# Substitutions in an antibody against a DUF721 protein

The target is a DUF721 domain-containing protein from a Saprospiraceae bacterium, and the binder is an antibody Fv. Every structure and outcome here is a computed prediction, with nothing measured in the lab.

Target sequence: MKEEDQKIKGIIGKIFQKEDKLSRVYNNFSIDQIWRDTFGNVISNYTTSVKYYKGTLTVYISSAPLRQELDMSKDSVVKKLNAALKYKKVEKLVIR

Starting design: VH: QVQLQESGPGLVKPSETLSLTCAVSGYSILGLSQLGWIRQPPGKGLEWIGSITVEGSANYNPSLKSRVTISVDTSKNQFSLKLSSVTAADTAVYYCAGTHFLTSTAWNWGQGTLVTVSS VL: QSVLTQPPSVSAAPGQKVTISCSGSSSNIGSNSVSWYQQLPGTAPKLLIYDNSERASGIPDRFSGSKSGTSATLGITGLQTGDEADYYCGTSDSSGRYVFGGGTKLEIK

Co-folded model of the target and the binder:
Amino acid sequence: MKEEDQKIKGIIGKIFQKEDKLSRVYNNFSIDQIWRDTFGNVISNYTTSVKYYKGTLTVYISSAPLRQELDMSKDSVVKKLNAALKYKKVEKLVIR
Amino acid sequence: QVQLQESGPGLVKPSETLSLTCAVSGYSILGLSQLGWIRQPPGKGLEWIGSITVEGSANYNPSLKSRVTISVDTSKNQFSLKLSSVTAADTAVYYCAGTHFLTSTAWNWGQGTLVTVSS
Amino acid sequence: QSVLTQPPSVSAAPGQKVTISCSGSSSNIGSNSVSWYQQLPGTAPKLLIYDNSERASGIPDRFSGSKSGTSATLGITGLQTGDEADYYCGTSDSSGRYVFGGGTKLEIK
Repeated sequence: MKEEDQKIKGIIGKIFQKEDKLSRVYNNFSIDQIWRDTFGNVISNYTTSVKYYKGTLTVYISSAPLRQELDMSKDSVVKKLNAALKYKKVEKLVIR
Repeated sequence: QVQLQESGPGLVKPSETLSLTCAVSGYSILGLSQLGWIRQPPGKGLEWIGSITVEGSANYNPSLKSRVTISVDTSKNQFSLKLSSVTAADTAVYYCAGTHFLTSTAWNWGQGTLVTVSS
Repeated sequence: QSVLTQPPSVSAAPGQKVTISCSGSSSNIGSNSVSWYQQLPGTAPKLLIYDNSERASGIPDRFSGSKSGTSATLGITGLQTGDEADYYCGTSDSSGRYVFGGGTKLEIK
């Protein structure tokens, strides 16, 4: 079911990686979806915003306890995200 | 690391309700994708009872589902099990468990608590 | 009668290796990740392997897991007397319920 969606996102991502302004728009939409799909409904429901710029991913989390747990697991979170991403690499994670 | 601890009465009379609480410490329950209960009769294998998400979506073992309720209280960082109409066949070690959001396919276990159903 | 089938017991000498099998169906092992748990006598189960082949934190590399089709295998090499335990496989089914194998007792002698 999601296989076709993943292939379509992958193709679109490759096209937009060469278009600087369009790739920023695509990257933000793509990484927001990958964040939510990767970590499940609980984390998604507490994620108010996901922003990506030049290797830095900033996620806004509406629960202070959940922010703490994510912050203590930053390296593992980045590793899991980069495994799910096909076209860009998260170098720094900021939890707000 | 995630620490889970069962609490509740170790002795329950037949036909009554078994009631257990799992306290999650050192970690927020919001970082657990699934919150579950598993039991093991003495000398026997593991039996999954059921699970719930912090949003309240529950799934139960069909053999128990008419008697089982799992609830979550995120403000107390706790979740609970109620098993109604117990018999001697419900005597077991009861484990609470959780699946970490990074490894959401696998259970991390509490210490277990023996519950005996006897007159 | 477990949904997932494991041999009731296996045995080997210290230093040897063993494999423990776990057979299921297309609706459980065939479609979902397999985990393995070690239960030492008198203790709670401990996660060894998740996502078919990933070792949990602190688990030595002499423990390994694999999955092929509707079957999964736990491998243990360099057997030590402290490995004597019950071993359980587990996975989700198509309904989102969780199932365990019947367990395998590993005897070291």

Heavy-chain residues carry H:, light-chain residues carry L:, and target residues have no prefix. Numbering is sequential along each chain and follows no antibody scheme.

The starting design sits on a largely helical surface. In CDR-H1, H:Y27 and H:S28 lie against E69, with H:S28 also touching P65, while H:L30 meets Y46. In CDR-H2, H:V54 and H:E55 rest on V42, and H:E55 hydrogen-bonds to N45. In CDR-H3, H:F101 contacts F39, I43, L70 and V77, and H:L102 touches F39, S76 and V77 while its backbone hydrogen-bonds to K80. Each variant is built on and compared with the best design so far, called the reference.

1. This variant combines G to L at position H:31, Q to E at H:34, H to S at H:100 and F to E at H:101. A large impairment on the target is predicted, and no reliable pose emerges. H:G31 only grazes L66 in the reference, and H:Q34 and H:H100 make no stable contact. Putting a charge where H:F101 meets hydrophobic side chains is a plausible cause, though the four substitutions cannot be separated.

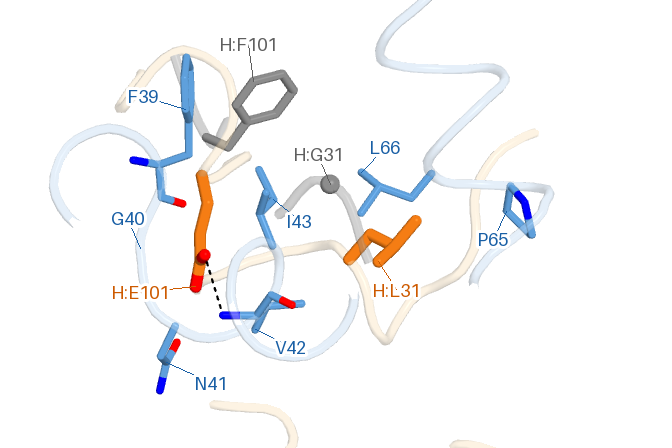
F to E at H:101 and G to L at H:31 near F39, I43 and L66, with old side chains gray, new ones orange and target residues blue. Only one of the repeated predictions is pictured each time, with dashes for its possible hydrogen bonds; some don't hold up in repeat predictions, and the text doesn't count them.

2. With F to S at position H:101 alone, the variant is predicted to be severely impaired in binding. The ring lies among F39, I43, L70 and V77, and with serine the complex cannot be placed with confidence. A small polar side chain probably leaves this greasy patch unfilled.

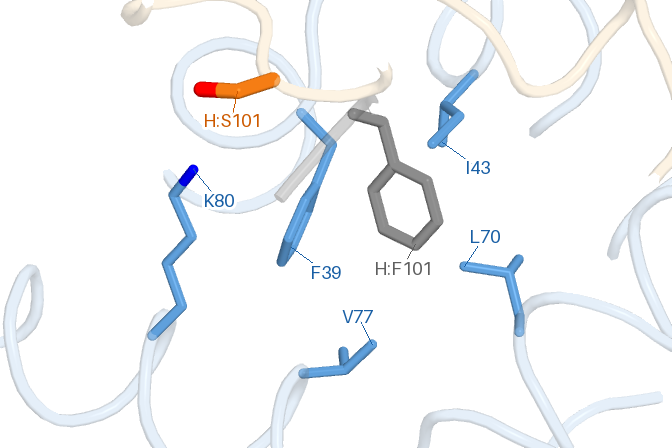
F to S at H:101, overlaid on the reference pose, with F39, I43, L70 and V77.

3. The substitutions are Y to D at position H:27, V to T at H:54, F to Y at H:101 and T to L at H:103. Their predicted effect is strongly unfavorable, with no dependable pose. Aspartate may repel E69, while the new hydroxyls fall where the reference has nonpolar contacts with V42 and the F39 patch. H:T103 only brushes K80 beforehand. No single substitution can be blamed.

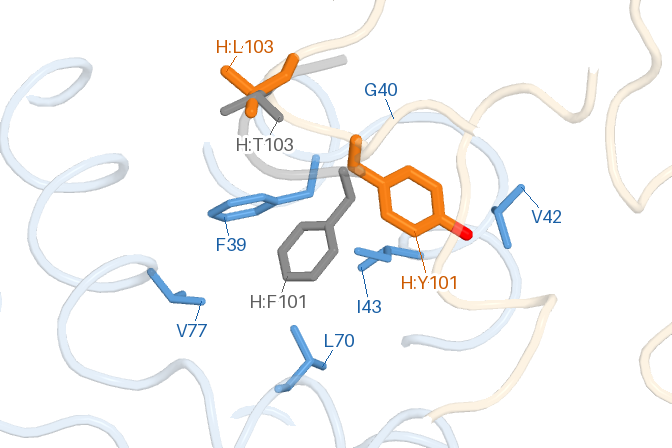
F to Y at H:101 and T to L at H:103, overlaid on the reference pose, with F39, I43, L70 and V77.

4. For Y to F at position H:27, predicted binding increases, and this becomes the reference. Either ring lies against E69, so the tyrosine hydroxyl seems unnecessary. The only other difference is that H:S28 loses touch with P65, which leaves the gain unexplained by contacts.

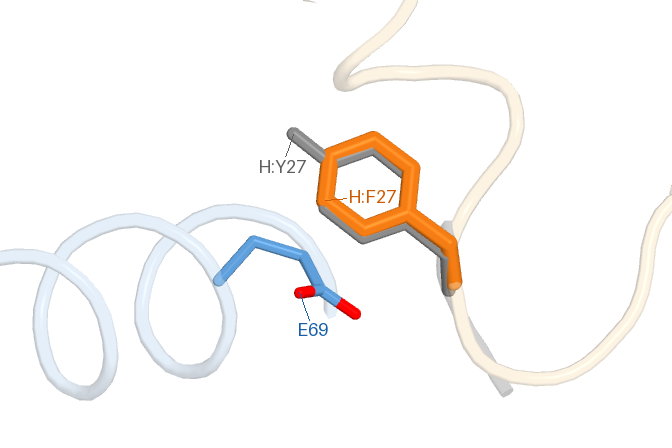
Y to F at H:27, beside E69.

5. Changing L to F at position H:30 gives a probable improvement and is carried forward. Leucine reaches only Y46, whereas phenylalanine spans Y46, P65 and L66. The broad ring likely covers this aromatic and aliphatic surface more fully. Nearby, H:S28 regains P65, H:T53 meets V42 and H:E55 meets Y46.

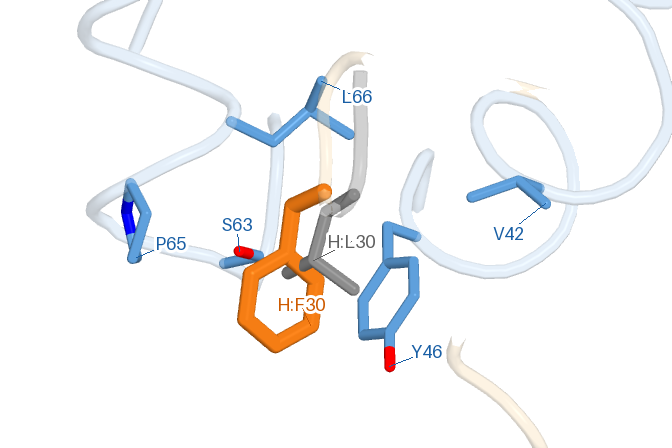
L to F at H:30, with Y46, S63, P65 and L66.

6. With F to S at position H:30, modelled binding is badly impaired, and the reference stays. No convincing pose remains once the ring on Y46, P65 and L66 is gone. The order of phenylalanine, then leucine, then serine suggests that this site rewards hydrophobic coverage.

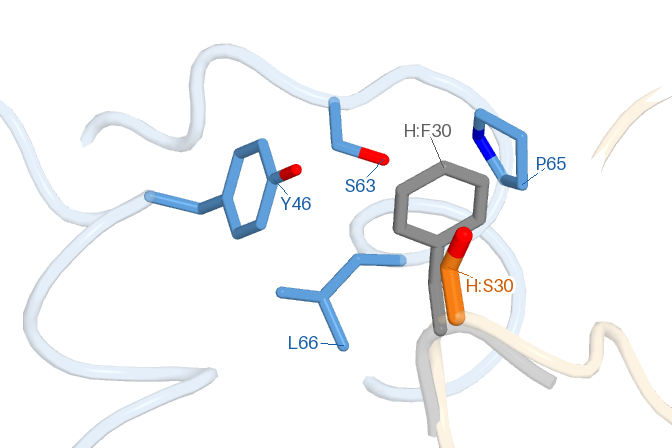
F to S at H:30, overlaid on the reference pose, with Y46, P65 and L66.

7. This variant carries F to H at position H:27, S to N at H:28, F to T at H:101 and L to F at H:102. The computed effect is highly unfavorable, and the pose shifts. Histidine adds a hydrogen bond to E69, and asparagine keeps the backbone bond there but loses P65. H:T101 retains F39 and I43 and takes over the backbone bond to K80, while H:F102 moves onto F39, I43, L70 and V77. H:F30 loses L66. Supplying the ring from the next position may pull the other loops out of place, though no substitution is isolated.

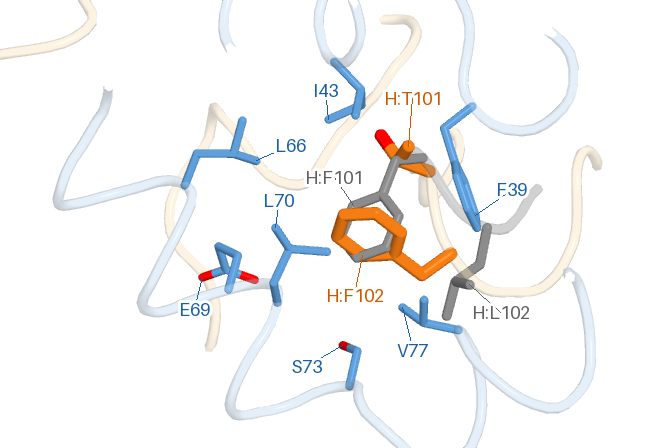
L to F at H:102 and F to T at H:101, with F39, I43, L70, S73 and V77.

8. For S to R at position H:28, F to D at H:30, F to W at H:101 and L to I at H:102, predicted binding falls sharply. There is no trustworthy pose. A charge replaces the ring on Y46, P65 and L66, which could be enough to explain the loss. The variant therefore says little about whether tryptophan fits the F39 patch, or about the other two substitutions.

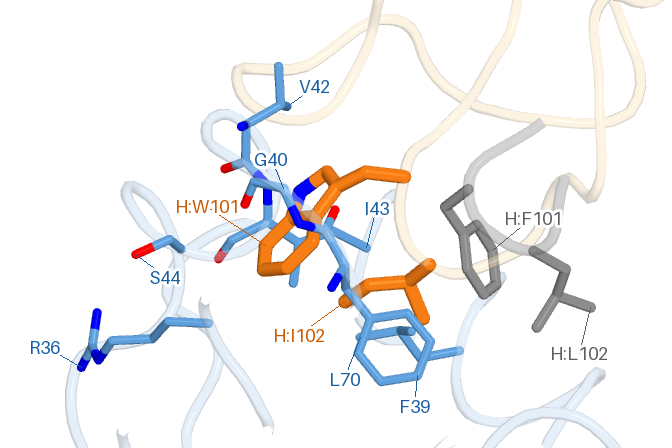
F to W at H:101 and L to I at H:102, overlaid on the reference pose, with F39, I43 and L70.

9. Substituting G to I at position H:31 brings a probable impairment, and a large one. Glycine skims L66, but isoleucine finds no lasting contact, and H:F27 slips off E69 as H:S28 leaves P65. The loop may need glycine's small size or backbone freedom, which would also fit the leucine in variant 1.

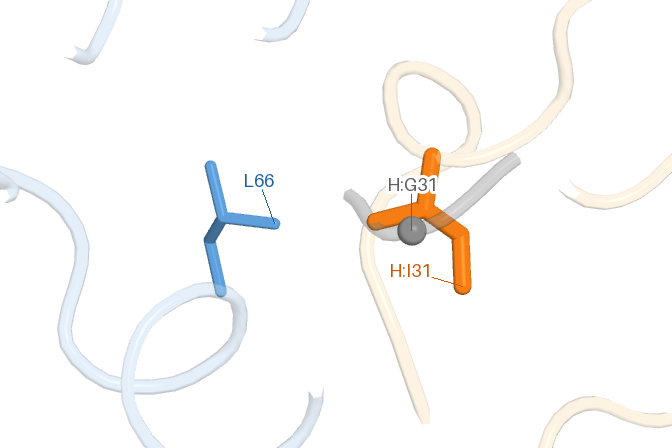
G to I at H:31, near L66.

10. With S to Y at position H:33, binding is expected to be much weaker. Serine lightly touches F39 and V42, while tyrosine settles against V42 and H:S28 loses P65. The contacts hardly account for such a drop, though the ring may crowd a tight space.

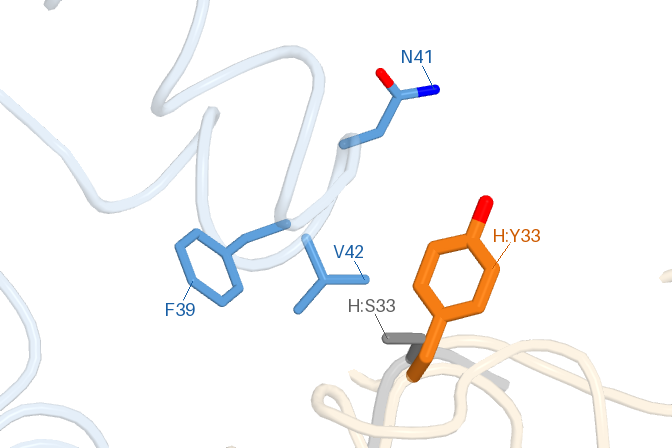
S to Y at H:33, with F39, N41 and V42.

11. The predicted effect of S to Y at position H:28 is strongly unfavorable. Tyrosine keeps serine's contacts with P65 and E69, including the backbone hydrogen bond, and adds packing and a hydrogen bond with Q68. These contacts do not explain the result, and they show that touching more of the target need not help.

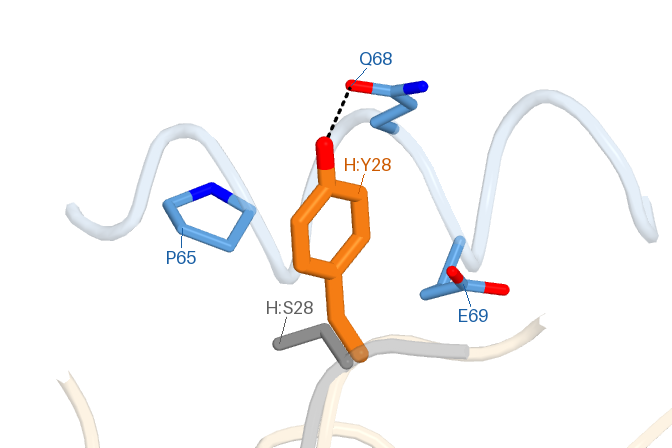
S to Y at H:28, with P65, Q68 and E69.

12. For V to W at position H:54, computed binding decreases steeply. Valine makes only glancing contact with V42 and Y46 in the reference, and tryptophan yields no credible pose. Light contact evidently need not mean spare room, and the indole may be too large here.

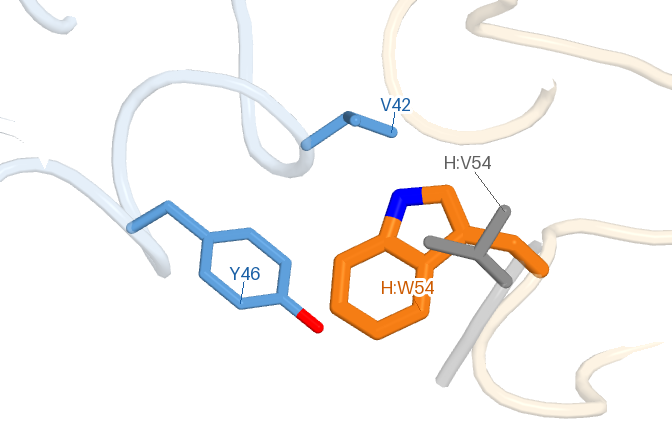
V to W at H:54, with V42 and Y46.

13. Changing E to Y at position H:55 is a probable improvement on the target and becomes the reference. Glutamate hydrogen-bonds to N45 and rests on N45 and Y46. Tyrosine gives up that bond and lies against V42 and N45, while H:V54 closes onto Y46. Covering this partly nonpolar helix face may be worth more than the polar link.

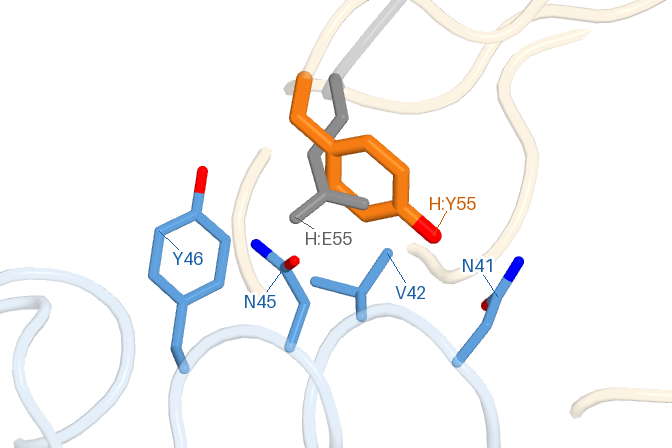
E to Y at H:55, with N41, V42, N45 and Y46.

14. With F to N at position H:101, the variant is heavily impaired in predicted binding. The ring here contacts F39, I43, E69, L70 and V77, and asparagine leaves the pose unresolved. As with serine, a smaller polar group seems a poor match for these mostly hydrophobic neighbors.

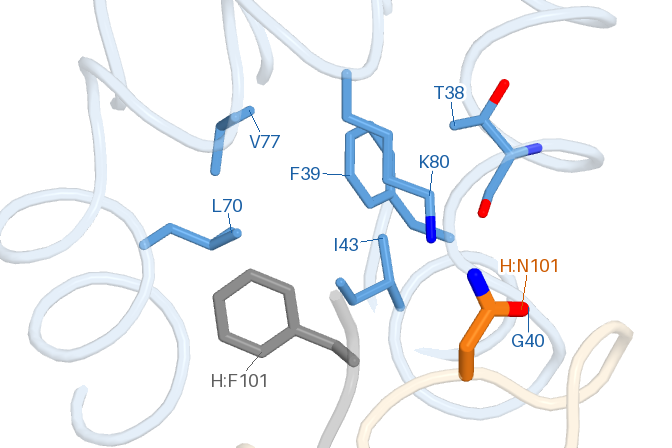
F to N at H:101, overlaid on the reference pose, with F39, I43, L70 and V77.

15. The modelled effect of S to D at position L:33, in CDR-L1, is about neutral, so the reference stays. Neither residue holds a contact with the target, which probably explains why the charge matters little. H:F101 loses its contact with E69 at no evident cost.

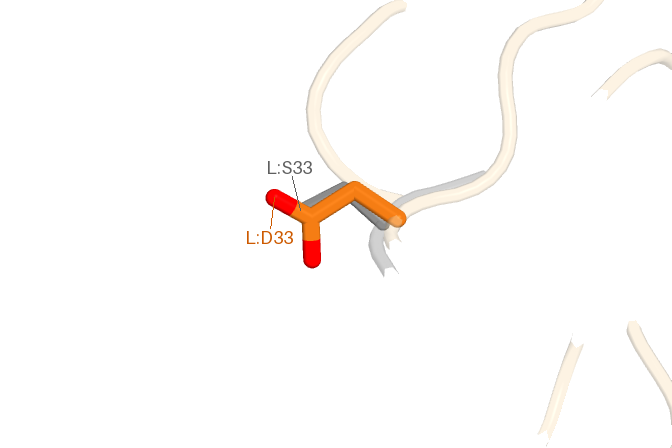
S to D at L:33, with no target residue near enough to draw.

16. For F to H at position H:27, Q to E at H:34, T to N at H:105 and S to D at L:33, predicted binding increases, making this the reference. Histidine stays against E69 and adds a hydrogen bond, a sensible pairing with a carboxylate. The other new residues have no stable target contact. H:34 no longer brushes N41, and H:V54 loses V42. The new bond is a tempting explanation, but it also appears in the much poorer variant 7, and the credit belongs to the set.

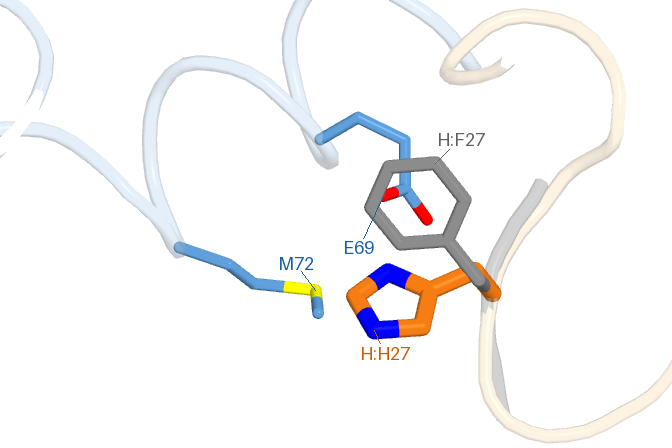
F to H at H:27, with E69 and M72.

Variant 16 is the best design overall, predicted to be far better than the start and modelled with a confident interface. It carries H:H27, H:F30, H:E34, H:Y55, H:N105 and L:D33.

Final design: VH: QVQLQESGPGLVKPSETLSLTCAVSGHSIFGLSELGWIRQPPGKGLEWIGSITVYGSANYNPSLKSRVTISVDTSKNQFSLKLSSVTAADTAVYYCAGTHFLTSNAWNWGQGTLVTVSS VL: QSVLTQPPSVSAAPGQKVTISCSGSSSNIGSNDVSWYQQLPGTAPKLLIYDNSERASGIPDRFSGSKSGTSATLGITGLQTGDEADYYCGTSDSSGRYVFGGGTKLEIK

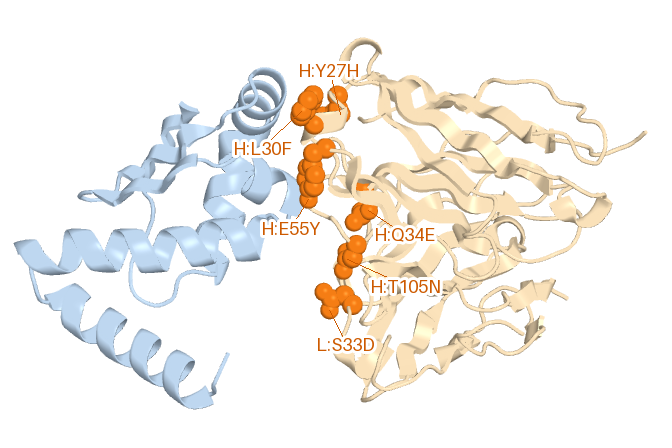
The whole final complex, with the target pale blue, the binder pale orange and side chains that differ from the start as orange spheres.

The predictions favor an interface carried by the heavy chain and built on three aromatic side chains. Phenylalanine at H:101 covers F39, I43, L70 and V77, and phenylalanine at H:30 covers Y46, S63, P65 and L66. Tyrosine at H:55 lies along N41, V42, N45 and Y46. Around them, H:T53 meets V42, H:V54 meets Y46, and H:L102 rests on S76 and V77 with a backbone bond to K80. E69 takes a backbone bond from H:S28 and a ring at H:27, where phenylalanine beats tyrosine and histidine works as part of the final combination.

The predictions disfavor small polar residues at H:30 and H:101, and charges there appear only in poor variants. They also argue against added bulk at H:28, H:31, H:33 and H:54. On this target, they favor large rings at the few sites that suit them, with compact neighbors alongside.